Sequence changes in a three-helix minibinder against a RelE/ParE family toxin

Trp87, a broad aromatic residue on a β-strand, is the most distinctive feature of the target site studied here. The target is a type II toxin-antitoxin system toxin of the RelE/ParE family from Bacteroidota. Around Trp87 the site offers more greasy surface, including Phe73, Leu84 and Phe85 on strands and Ile14 and Tyr17 on a helix. It also carries charge: Glu10 and Glu92 are acidic, and Lys58 is basic. No binding was measured for this work; the structures and the effects described are all computed.

Target sequence: MSLTVVFTEEATEILLYITNFIESGWGAKAASKFLKKAYKTIDLVAKNPYMFKASAIKTDIRVGSITKQTSFFYEIQENELIILFFWDNRQEPIFNG

The binder was a 67-residue minibinder with three helices. Helix 1 lay along the greasy strands, with Arg6 near the target's Glu10 and Asp12 near its Lys58. Helix 2 covered Trp87, and helix 3 reached the loop around Ile57 and Lys58.

Starting binder sequence: MERERRVERLKDILAILVAKEIKKNDPDDPETRKRIKSIVDNVSKMTGVKFSEEEFEELYEEVKELL

1. The first variant combined three swaps: Asn42 to Lys and Met46 to Leu in helix 2, and Leu66 to Gln in helix 3. Asn42 had touched the target's Trp87, Met46 had touched Ile14, Tyr17 and Trp87, and Leu66 had rested on Ile57. So here was the deal with this variant: it was predicted to bind the target better, and it became the best design so far. Lys42 kept Trp87 and added Glu92, Leu46 kept only Tyr17, and Gln66 stayed on Ile57. A positive charge near acidic Glu92 may have helped, but the three swaps were not separated.

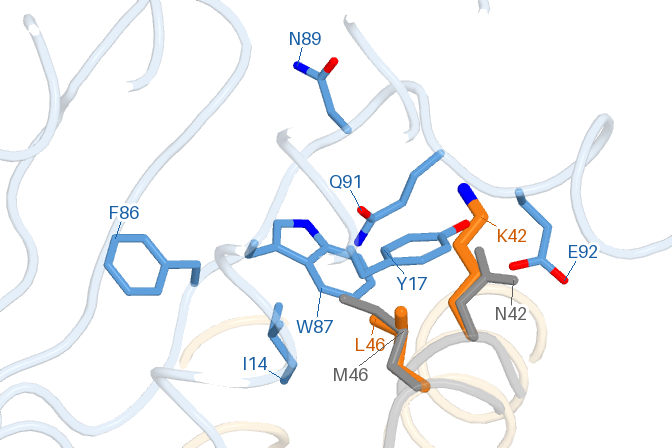
Close-up of the binder swaps Met46 to Leu and Asn42 to Lys, with old side chains in gray, new ones in orange and target residues, including Ile14, Tyr17, Trp87 and Glu92, in blue. Only one of the repeated predictions is pictured each time, with dashes for its possible hydrogen bonds; a bond that most other predictions lack is treated as absent in the text.

2. The next variant changed Ile16 to Phe in helix 1, Lys45 to Tyr in helix 2 and Gln66 to Gly in helix 3. Ile16 had sat against the target's Ser55, Lys58, Ile61 and Phe73; Lys45 had no steady contact; Gln66 had touched Ile57. The model estimated that these swaps greatly diminished binding, and the best design so far was kept. Phe16 held Ser55 and Phe73 and met Val63, but lost Lys58 and Ile61. Tyr45 reached Phe95, the side chain of Lys42 hydrogen-bonded to the backbone of Asp88, and Gly66 touched nothing. The larger Phe16 possibly suited the space less well than Ile.

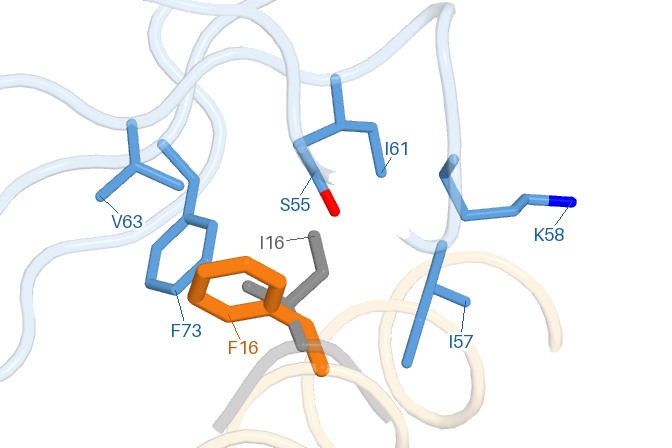
Close-up of the binder swap Ile16 to Phe, with target residues Ser55, Lys58, Ile61, Val63 and Phe73 among those drawn.

3. This variant made two swaps in helix 1, Ile13 to Tyr and Ile16 to Val. Ile13 had packed against the target's Phe73 and Phe85, and Ile16 against Ser55, Lys58, Ile61 and Phe73. The binding call for the pair was a predicted loss, so the best design so far did not change. Val16 kept every contact of Ile16, and Tyr13 gained Ile61 and Leu84, while the binder's Thr47 lost Phe85. Tyrosine's extra size and its polar hydroxyl may have fitted this greasy area poorly, despite the added contacts.

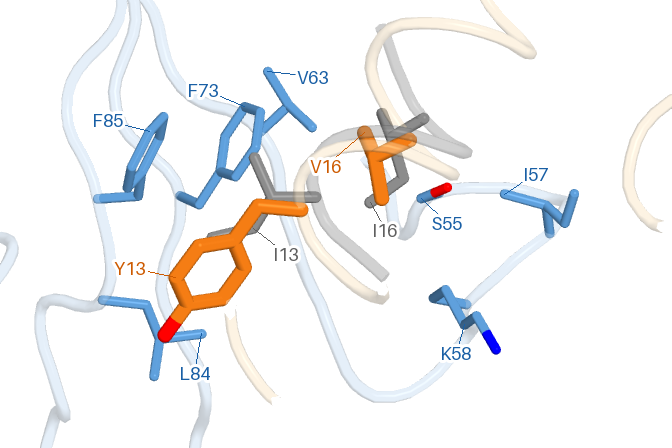
Close-up of the binder swaps Ile16 to Val and Ile13 to Tyr, with target residues Ser55, Lys58, Phe73, Leu84 and Phe85 among those drawn.

4. Three swaps came next: Ile39 to Phe and Lys45 to Asn in helix 2, and Glu62 to Tyr in helix 3. Ile39 had rested on the target's Trp87, Lys45 had no steady contact, and Glu62 had formed a salt bridge with Lys58. Incorporating these swaps was predicted to reduce affinity, and they were dropped. Phe39 touched Phe95 as well as Trp87, and Arg6 gained a salt bridge with Glu9. Asn45 remained without contact, and Lys42 lost Trp87. Tyr62 still touched Lys58, but being uncharged it could not replace the salt bridge, which may be part of the loss.

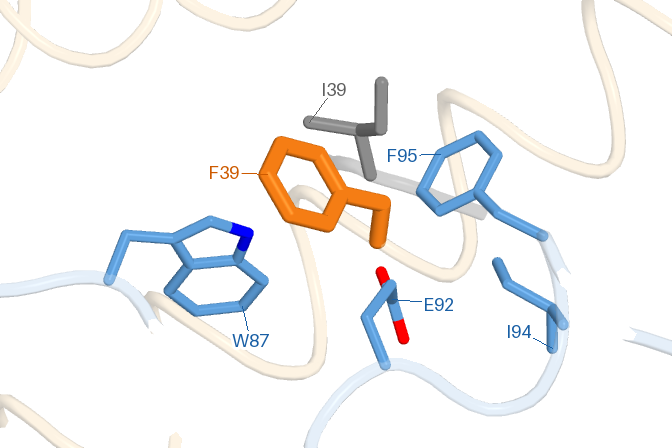
Close-up of the binder swap Ile39 to Phe, with target residues Trp87, Glu92, Ile94 and Phe95.

5. Here Ile13 became Val and Ile16 became Phe, both in helix 1, and Lys45 became Tyr in helix 2. The two isoleucines had covered the target's Phe73 between them, with Ile13 also on Phe85 and Ile16 also on Ser55, Lys58 and Ile61; Lys45 had no steady contact. For this variant, the model expected binding to fall a long way, and the best design so far stood. The new side chains could not be placed dependably, so contacts offer no explanation.

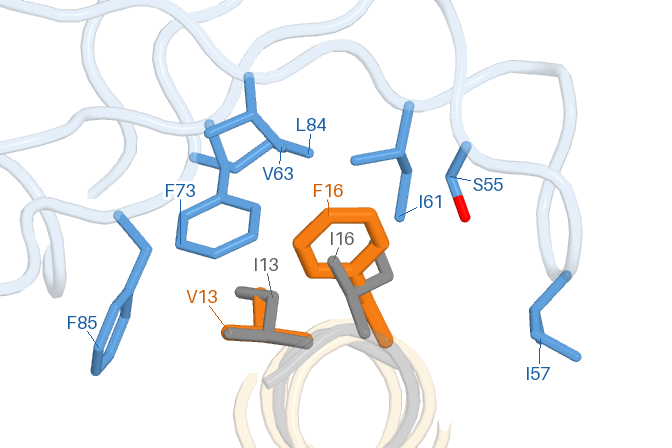
Close-up of the binder swaps Ile16 to Phe and Ile13 to Val, with target residues Ser55, Ile61, Phe73, Leu84 and Phe85 among those drawn.

6. This variant joined Val40 to Phe and Lys45 to Arg in helix 2 with Phe56 to Val in helix 3. None of the three old residues had a steady contact with the target. Relative to the best design so far, the swaps seemed to favor complex formation in the predictions, and they were carried forward. Arg45 formed a salt bridge with the target's Glu92 and lay against Phe95, and the side chain of Lys42 now hydrogen-bonded to the backbone of Asp88. Phe40 and Val56 still made no contact. Arg45's pairing with an acidic residue is a plausible contributor, though not an isolated one.

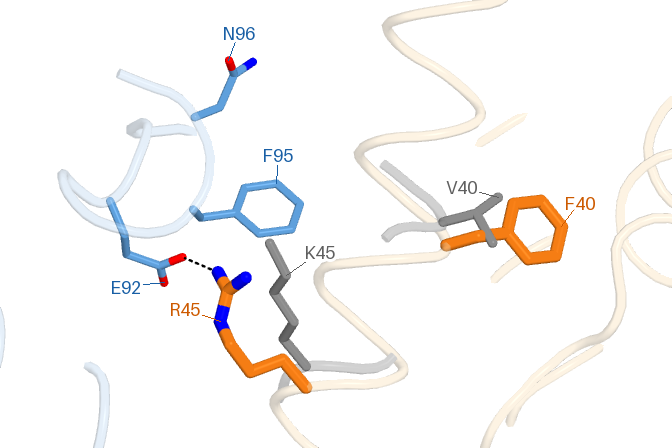
Close-up of the binder swaps Lys45 to Arg and Val40 to Phe, with target residues Glu92, Phe95 and Asn96.

7. Two leucines were changed to phenylalanine: Leu17 in helix 1, which had touched the target's Phe73 and Trp87, and Leu46 in helix 2, which had touched Ile14 and Tyr17. The deal with this variant was that it was predicted to bind the target far worse, and it was set aside. Both phenylalanines kept the contacts of the residues they replaced. Elsewhere, Ile39 lost Trp87, Lys42 lost its hydrogen bond to Asp88, and Arg45 lost its salt bridge with Glu92. The added bulk may have disturbed these neighbors.

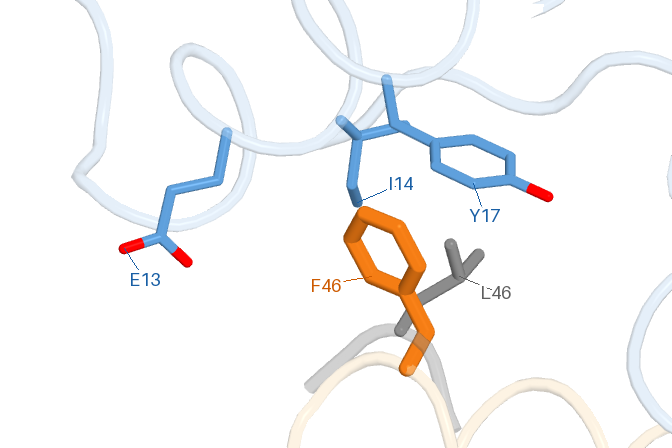
Close-up of the binder swap Leu46 to Phe, with target residues Glu13, Ile14 and Tyr17.

8. The swaps here were Arg9 to Tyr and Leu17 to Ile in helix 1, and Gln66 to Arg in helix 3. Arg9 had lain on the target's Leu84, Leu17 on Phe73 and Trp87, and Gln66 on Ile57. The model estimated that the combination diminished binding, leaving the best design so far in place. Tyr9 kept Leu84 and gained hydrogen bonds to Thr8 and Glu10, Ile17 and Arg66 kept their predecessors' contacts, and Glu62 paired with Lys58. The contacts, which mostly grew, do not explain the loss.

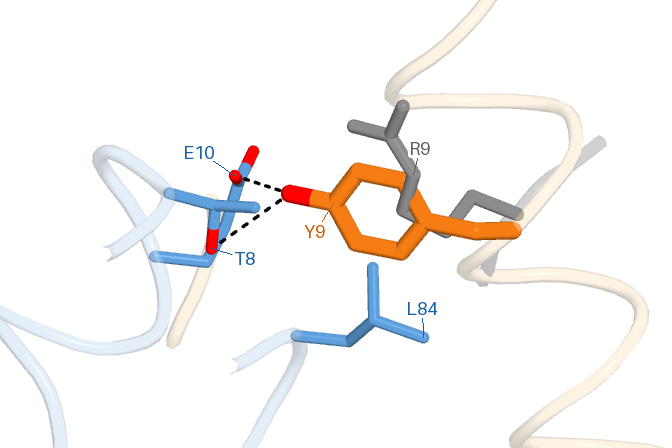
Close-up of the binder swap Arg9 to Tyr, with target residues Thr8, Glu10 and Leu84.

9. In helix 2, Ile39 became Val and Leu46 became Ile. Ile39 had touched the target's Trp87, and Leu46 had touched Ile14 and Tyr17. The binding call for this pair was a predicted loss, and neither swap was retained. Val39 stayed on Trp87, Ile46 kept Ile14 but lost Tyr17, and Arg9 gained Thr8. Less greasy contact with Tyr17 may have contributed.

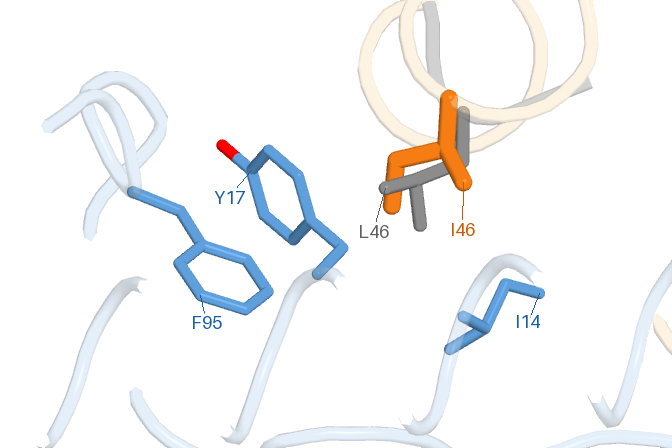
Close-up of the binder swap Leu46 to Ile, with target residues Ile14, Tyr17 and Phe95.

10. This variant changed two charged residues of helix 1, Arg6 to Lys and Asp12 to Gln. Arg6 had formed a salt bridge with the target's Glu10, and Asp12 one with Lys58. Incorporating the pair was predicted not to alter affinity appreciably, and the best design so far was left as it was. Lys6 preserved the salt bridge, as its like charge would suggest. Gln12 lost the one to Lys58 and touched Ile61 instead.

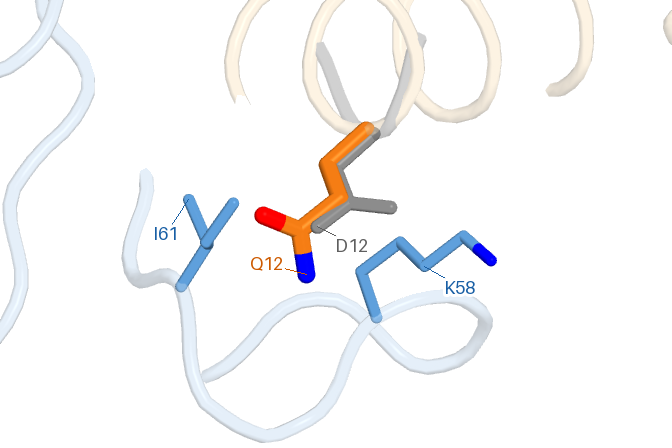
Close-up of the binder swap Asp12 to Gln, with target residues Lys58 and Ile61.

11. Asp12 to Leu and Ala15 to Glu followed, both in helix 1. Asp12 had held its salt bridge with the target's Lys58, while Ala15 had only slight contact with Ile57 and Lys58. For this pair, the model expected binding to fall, so it was not adopted. Leu12 rested on Lys58 and Ile61, and Glu15 formed a new salt bridge with Lys58. The negative charge had in effect moved along the helix, and the contacts do not show why that was worse.

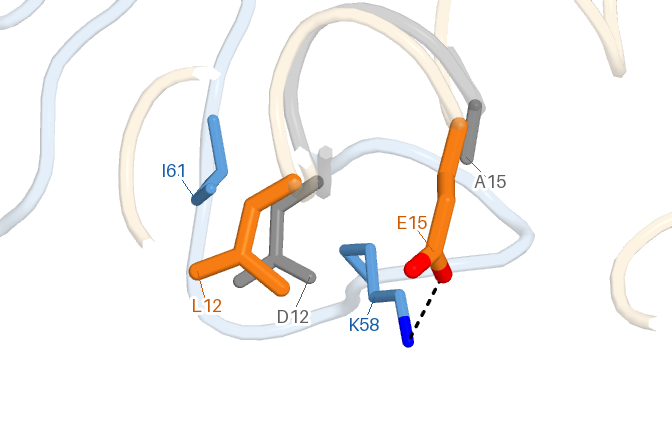
Close-up of the binder swaps Asp12 to Leu and Ala15 to Glu, with target residues Lys58 and Ile61.

12. The swaps were Arg9 to Gln in helix 1, and Val63 to Leu and Gln66 to Arg in helix 3. Arg9 had packed on the target's Leu84, and Val63 and Gln66 both on Ile57. Relative to the best design so far, this variant seemed to disfavor complex formation in the predictions, and it was not carried forward. Gln9 made only faint contact with Glu75 and Leu84, Leu63 kept Ile57, and Arg66 just grazed it. The thinner contacts at positions 9 and 66 fit the loss.

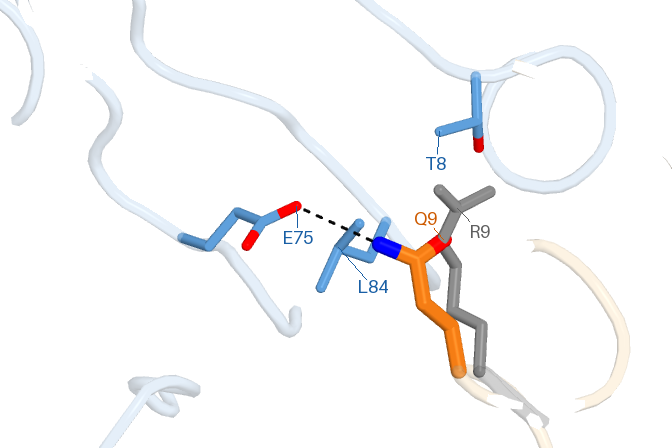
Close-up of the binder swap Arg9 to Gln, with target residues Thr8, Glu75 and Leu84.

13. This variant changed Ile13 to Asn in helix 1, Arg45 to Tyr in helix 2 and Gln66 to Phe in helix 3. Ile13 had touched the target's Phe73 and Phe85, Arg45 had paired with Glu92 and lain on Phe95, and Gln66 had touched Ile57. The deal with this one was that it was predicted to bind worse, and the best design so far remained. Asn13 kept both phenylalanines, Tyr45 met Tyr17, Ile94 and Phe95 only lightly, and Phe66 added Ala56. Arg6 gained salt bridges with Glu9 and Glu13, but Thr47 lost Phe85. Polar Asn against aromatic residues and the missing charge at position 45 are both possible causes.

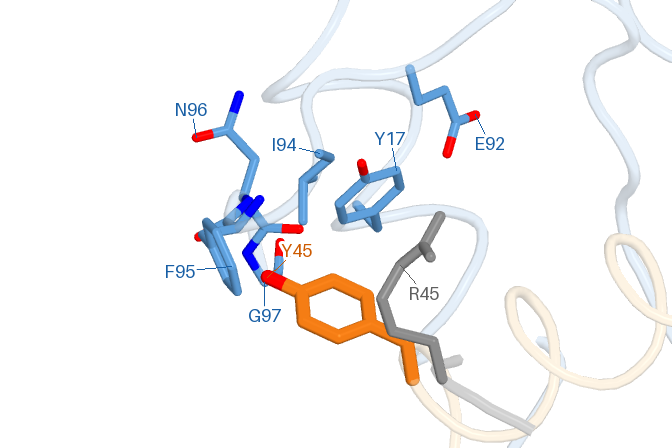
Close-up of the binder swap Arg45 to Tyr, with target residues Tyr17, Glu92, Ile94 and Phe95 among those drawn.

14. Asp12 to Trp in helix 1, Ser38 to Met in helix 2 and Gln66 to Trp in helix 3 were combined. Asp12 had its salt bridge with the target's Lys58, Ser38 only brushed Asn96, and Gln66 sat on Ile57. The model estimated that these swaps diminished binding, and they were discarded. Trp12 touched Ile57 and Lys58, Trp66 touched Ala56 and Ile57, and Met38 touched nothing steadily. Arg45 lost its salt bridge with Glu92, and Val63 lost Ile57. The loss of two charge pairs may outweigh the new aromatic contacts.

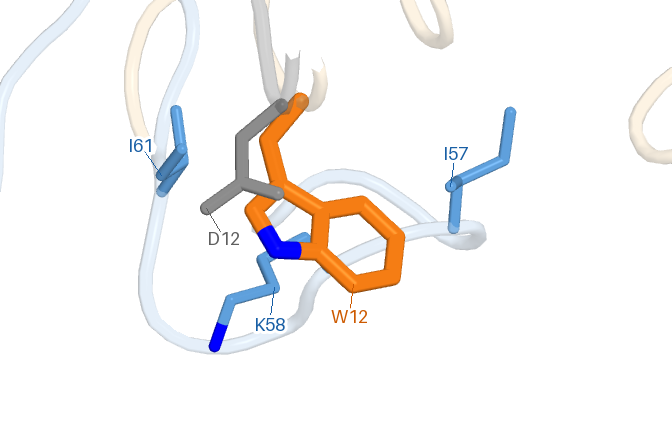
Close-up of the binder swap Asp12 to Trp, with target residues Ile57, Lys58 and Ile61.

15. The next swaps were Arg6 to Asn and Leu10 to Met in helix 1, and Ile39 to Tyr in helix 2. Arg6 had paired with the target's Glu10, Leu10 had packed on Phe85, and Ile39 on Trp87. The binding call was again a predicted loss, and the best design so far was unchanged. Asn6 made a hydrogen bond to Glu10 in place of the salt bridge, while Met10 and Tyr39 kept their contacts. Val43 lost Phe85 and Arg45 lost Glu92. Weaker charge pairing is a likely factor.

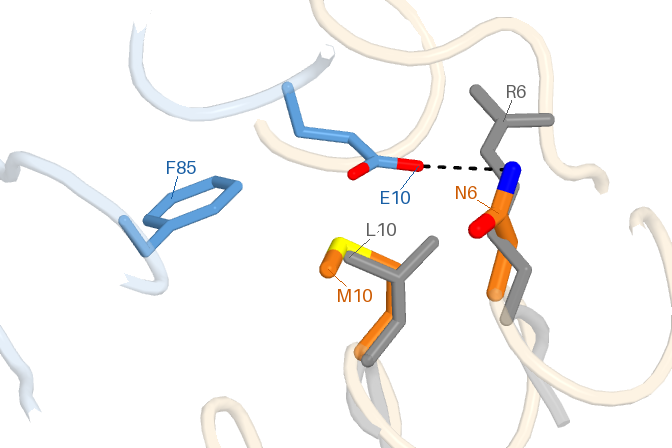
Close-up of the binder swaps Arg6 to Asn and Leu10 to Met, with target residues Glu10 and Phe85.

16. Ile16 to Leu in helix 1 was paired with Thr47 to Pro in helix 2. Ile16 had touched the target's Ser55, Lys58, Ile61 and Phe73, and Thr47 had touched Phe85. Incorporating both was predicted to reduce affinity severely, and neither was kept. Leu16 held all the old contacts and added Ile57, whereas Pro47 only skimmed Glu13. Ala19 lost Ile57, Val43 lost Phe85, and Lys42 lost its hydrogen bond to Asp88. These scattered losses fit the result, but do not show which swap caused them.

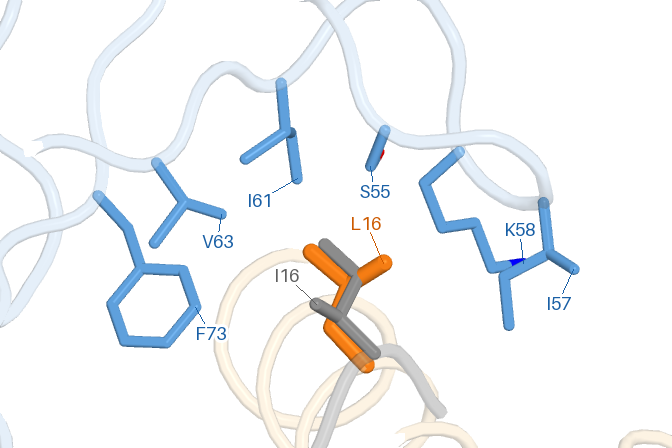
Close-up of the binder swap Ile16 to Leu, with target residues Ser55, Ile57, Lys58, Ile61 and Phe73 among those drawn.

17. Here Ile16 became Asp in helix 1 and Leu46 became Trp in helix 2. Ile16 had the same four contacts as before, and Leu46 had touched the target's Ile14 and Tyr17. For this pair, the model expected binding to fall, and the best design so far was retained. Asp16 hydrogen-bonded to Ser55 and touched Phe73, but lost Lys58 and Ile61. Trp46 added Phe85, Arg9 paired with Glu75, and Val63 lost Ile57. A charged side chain probably suits the greasy surface at Ile61 and Phe73 poorly.

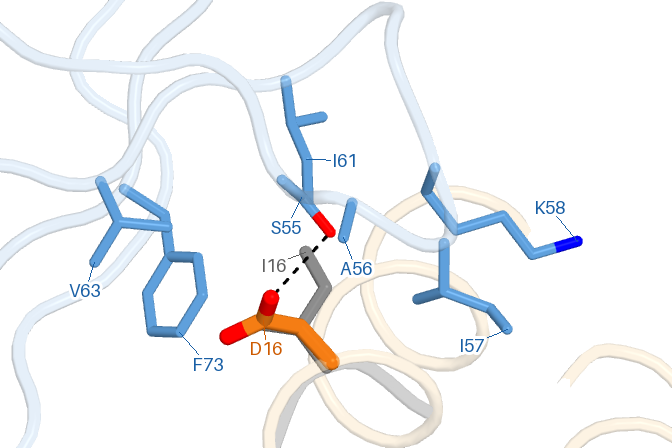
Close-up of the binder swap Ile16 to Asp, with target residues Ser55, Lys58, Ile61 and Phe73 among those drawn.

18. This variant changed Met1 to Ser in the loop before helix 1 and Glu54 to Arg in helix 3. Neither old residue had a steady contact with the target. Relative to the best design so far, the pair seemed to favor complex formation in the predictions, and both swaps were adopted. Ser1 and Arg54 made no steady contact either, so the interface does not explain the gain.

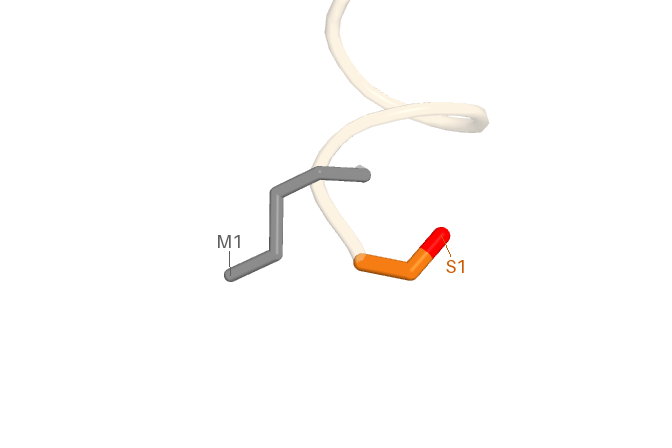
Close-up of the binder swap Met1 to Ser, with the old binder laid onto the new pose and no target residue close enough to be drawn.

The eighteenth variant was the best overall, and was predicted to bind far better than the starting design. It combined the swaps of variants 1, 6 and 18.

Final binder sequence: SERERRVERLKDILAILVAKEIKKNDPDDPETRKRIKSIFDKVSRLTGVKFSEREVEELYEEVKEQL

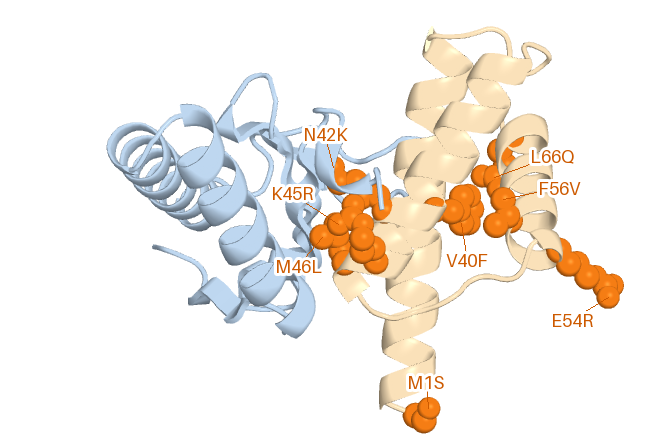
The whole final complex, with the target in pale blue, the binder in pale orange and the side chains that differ from the start as orange spheres.

What this target wants from a binder, as far as the predictions go, is a greasy core with charges matched around it. In helix 1, Ile13 and Ile16 face Phe73, with Phe85 or Ile61 nearby. Every variant that replaced either one lost ground, whether the newcomer was larger, smaller or polar, although each also carried other swaps. Leu17, Ile39 and Leu46 serve Trp87, Ile14 and Tyr17. Medium-sized aliphatic side chains are favored there, and the aromatic replacements tried brought no gain, even when they kept their contacts.

Around that core, the predictions favor positive charge facing the target's acids: Arg6 toward Glu10, and Lys42 and Arg45 toward Glu92. Lysine seemed an acceptable stand-in at position 6. Tyrosine at position 45 appeared only in losing combinations. Asp12 complements Lys58, but its importance is uncertain, since glutamine there, alongside Lys6, made little difference. Arg9 is best left alone, as both replacements came in losing sets. At position 66, glutamine on Ile57 belonged to a winning set, while glycine, arginine and large aromatics did not.

The predictions therefore advise against extra bulk or polarity in the greasy core, and against giving up the charge pairs with Glu10 and Glu92. They also warn that more contacts need not mean better predicted binding. Because every variant combined swaps, these preferences belong to sets of changes, and single swaps would be needed to assign them firmly.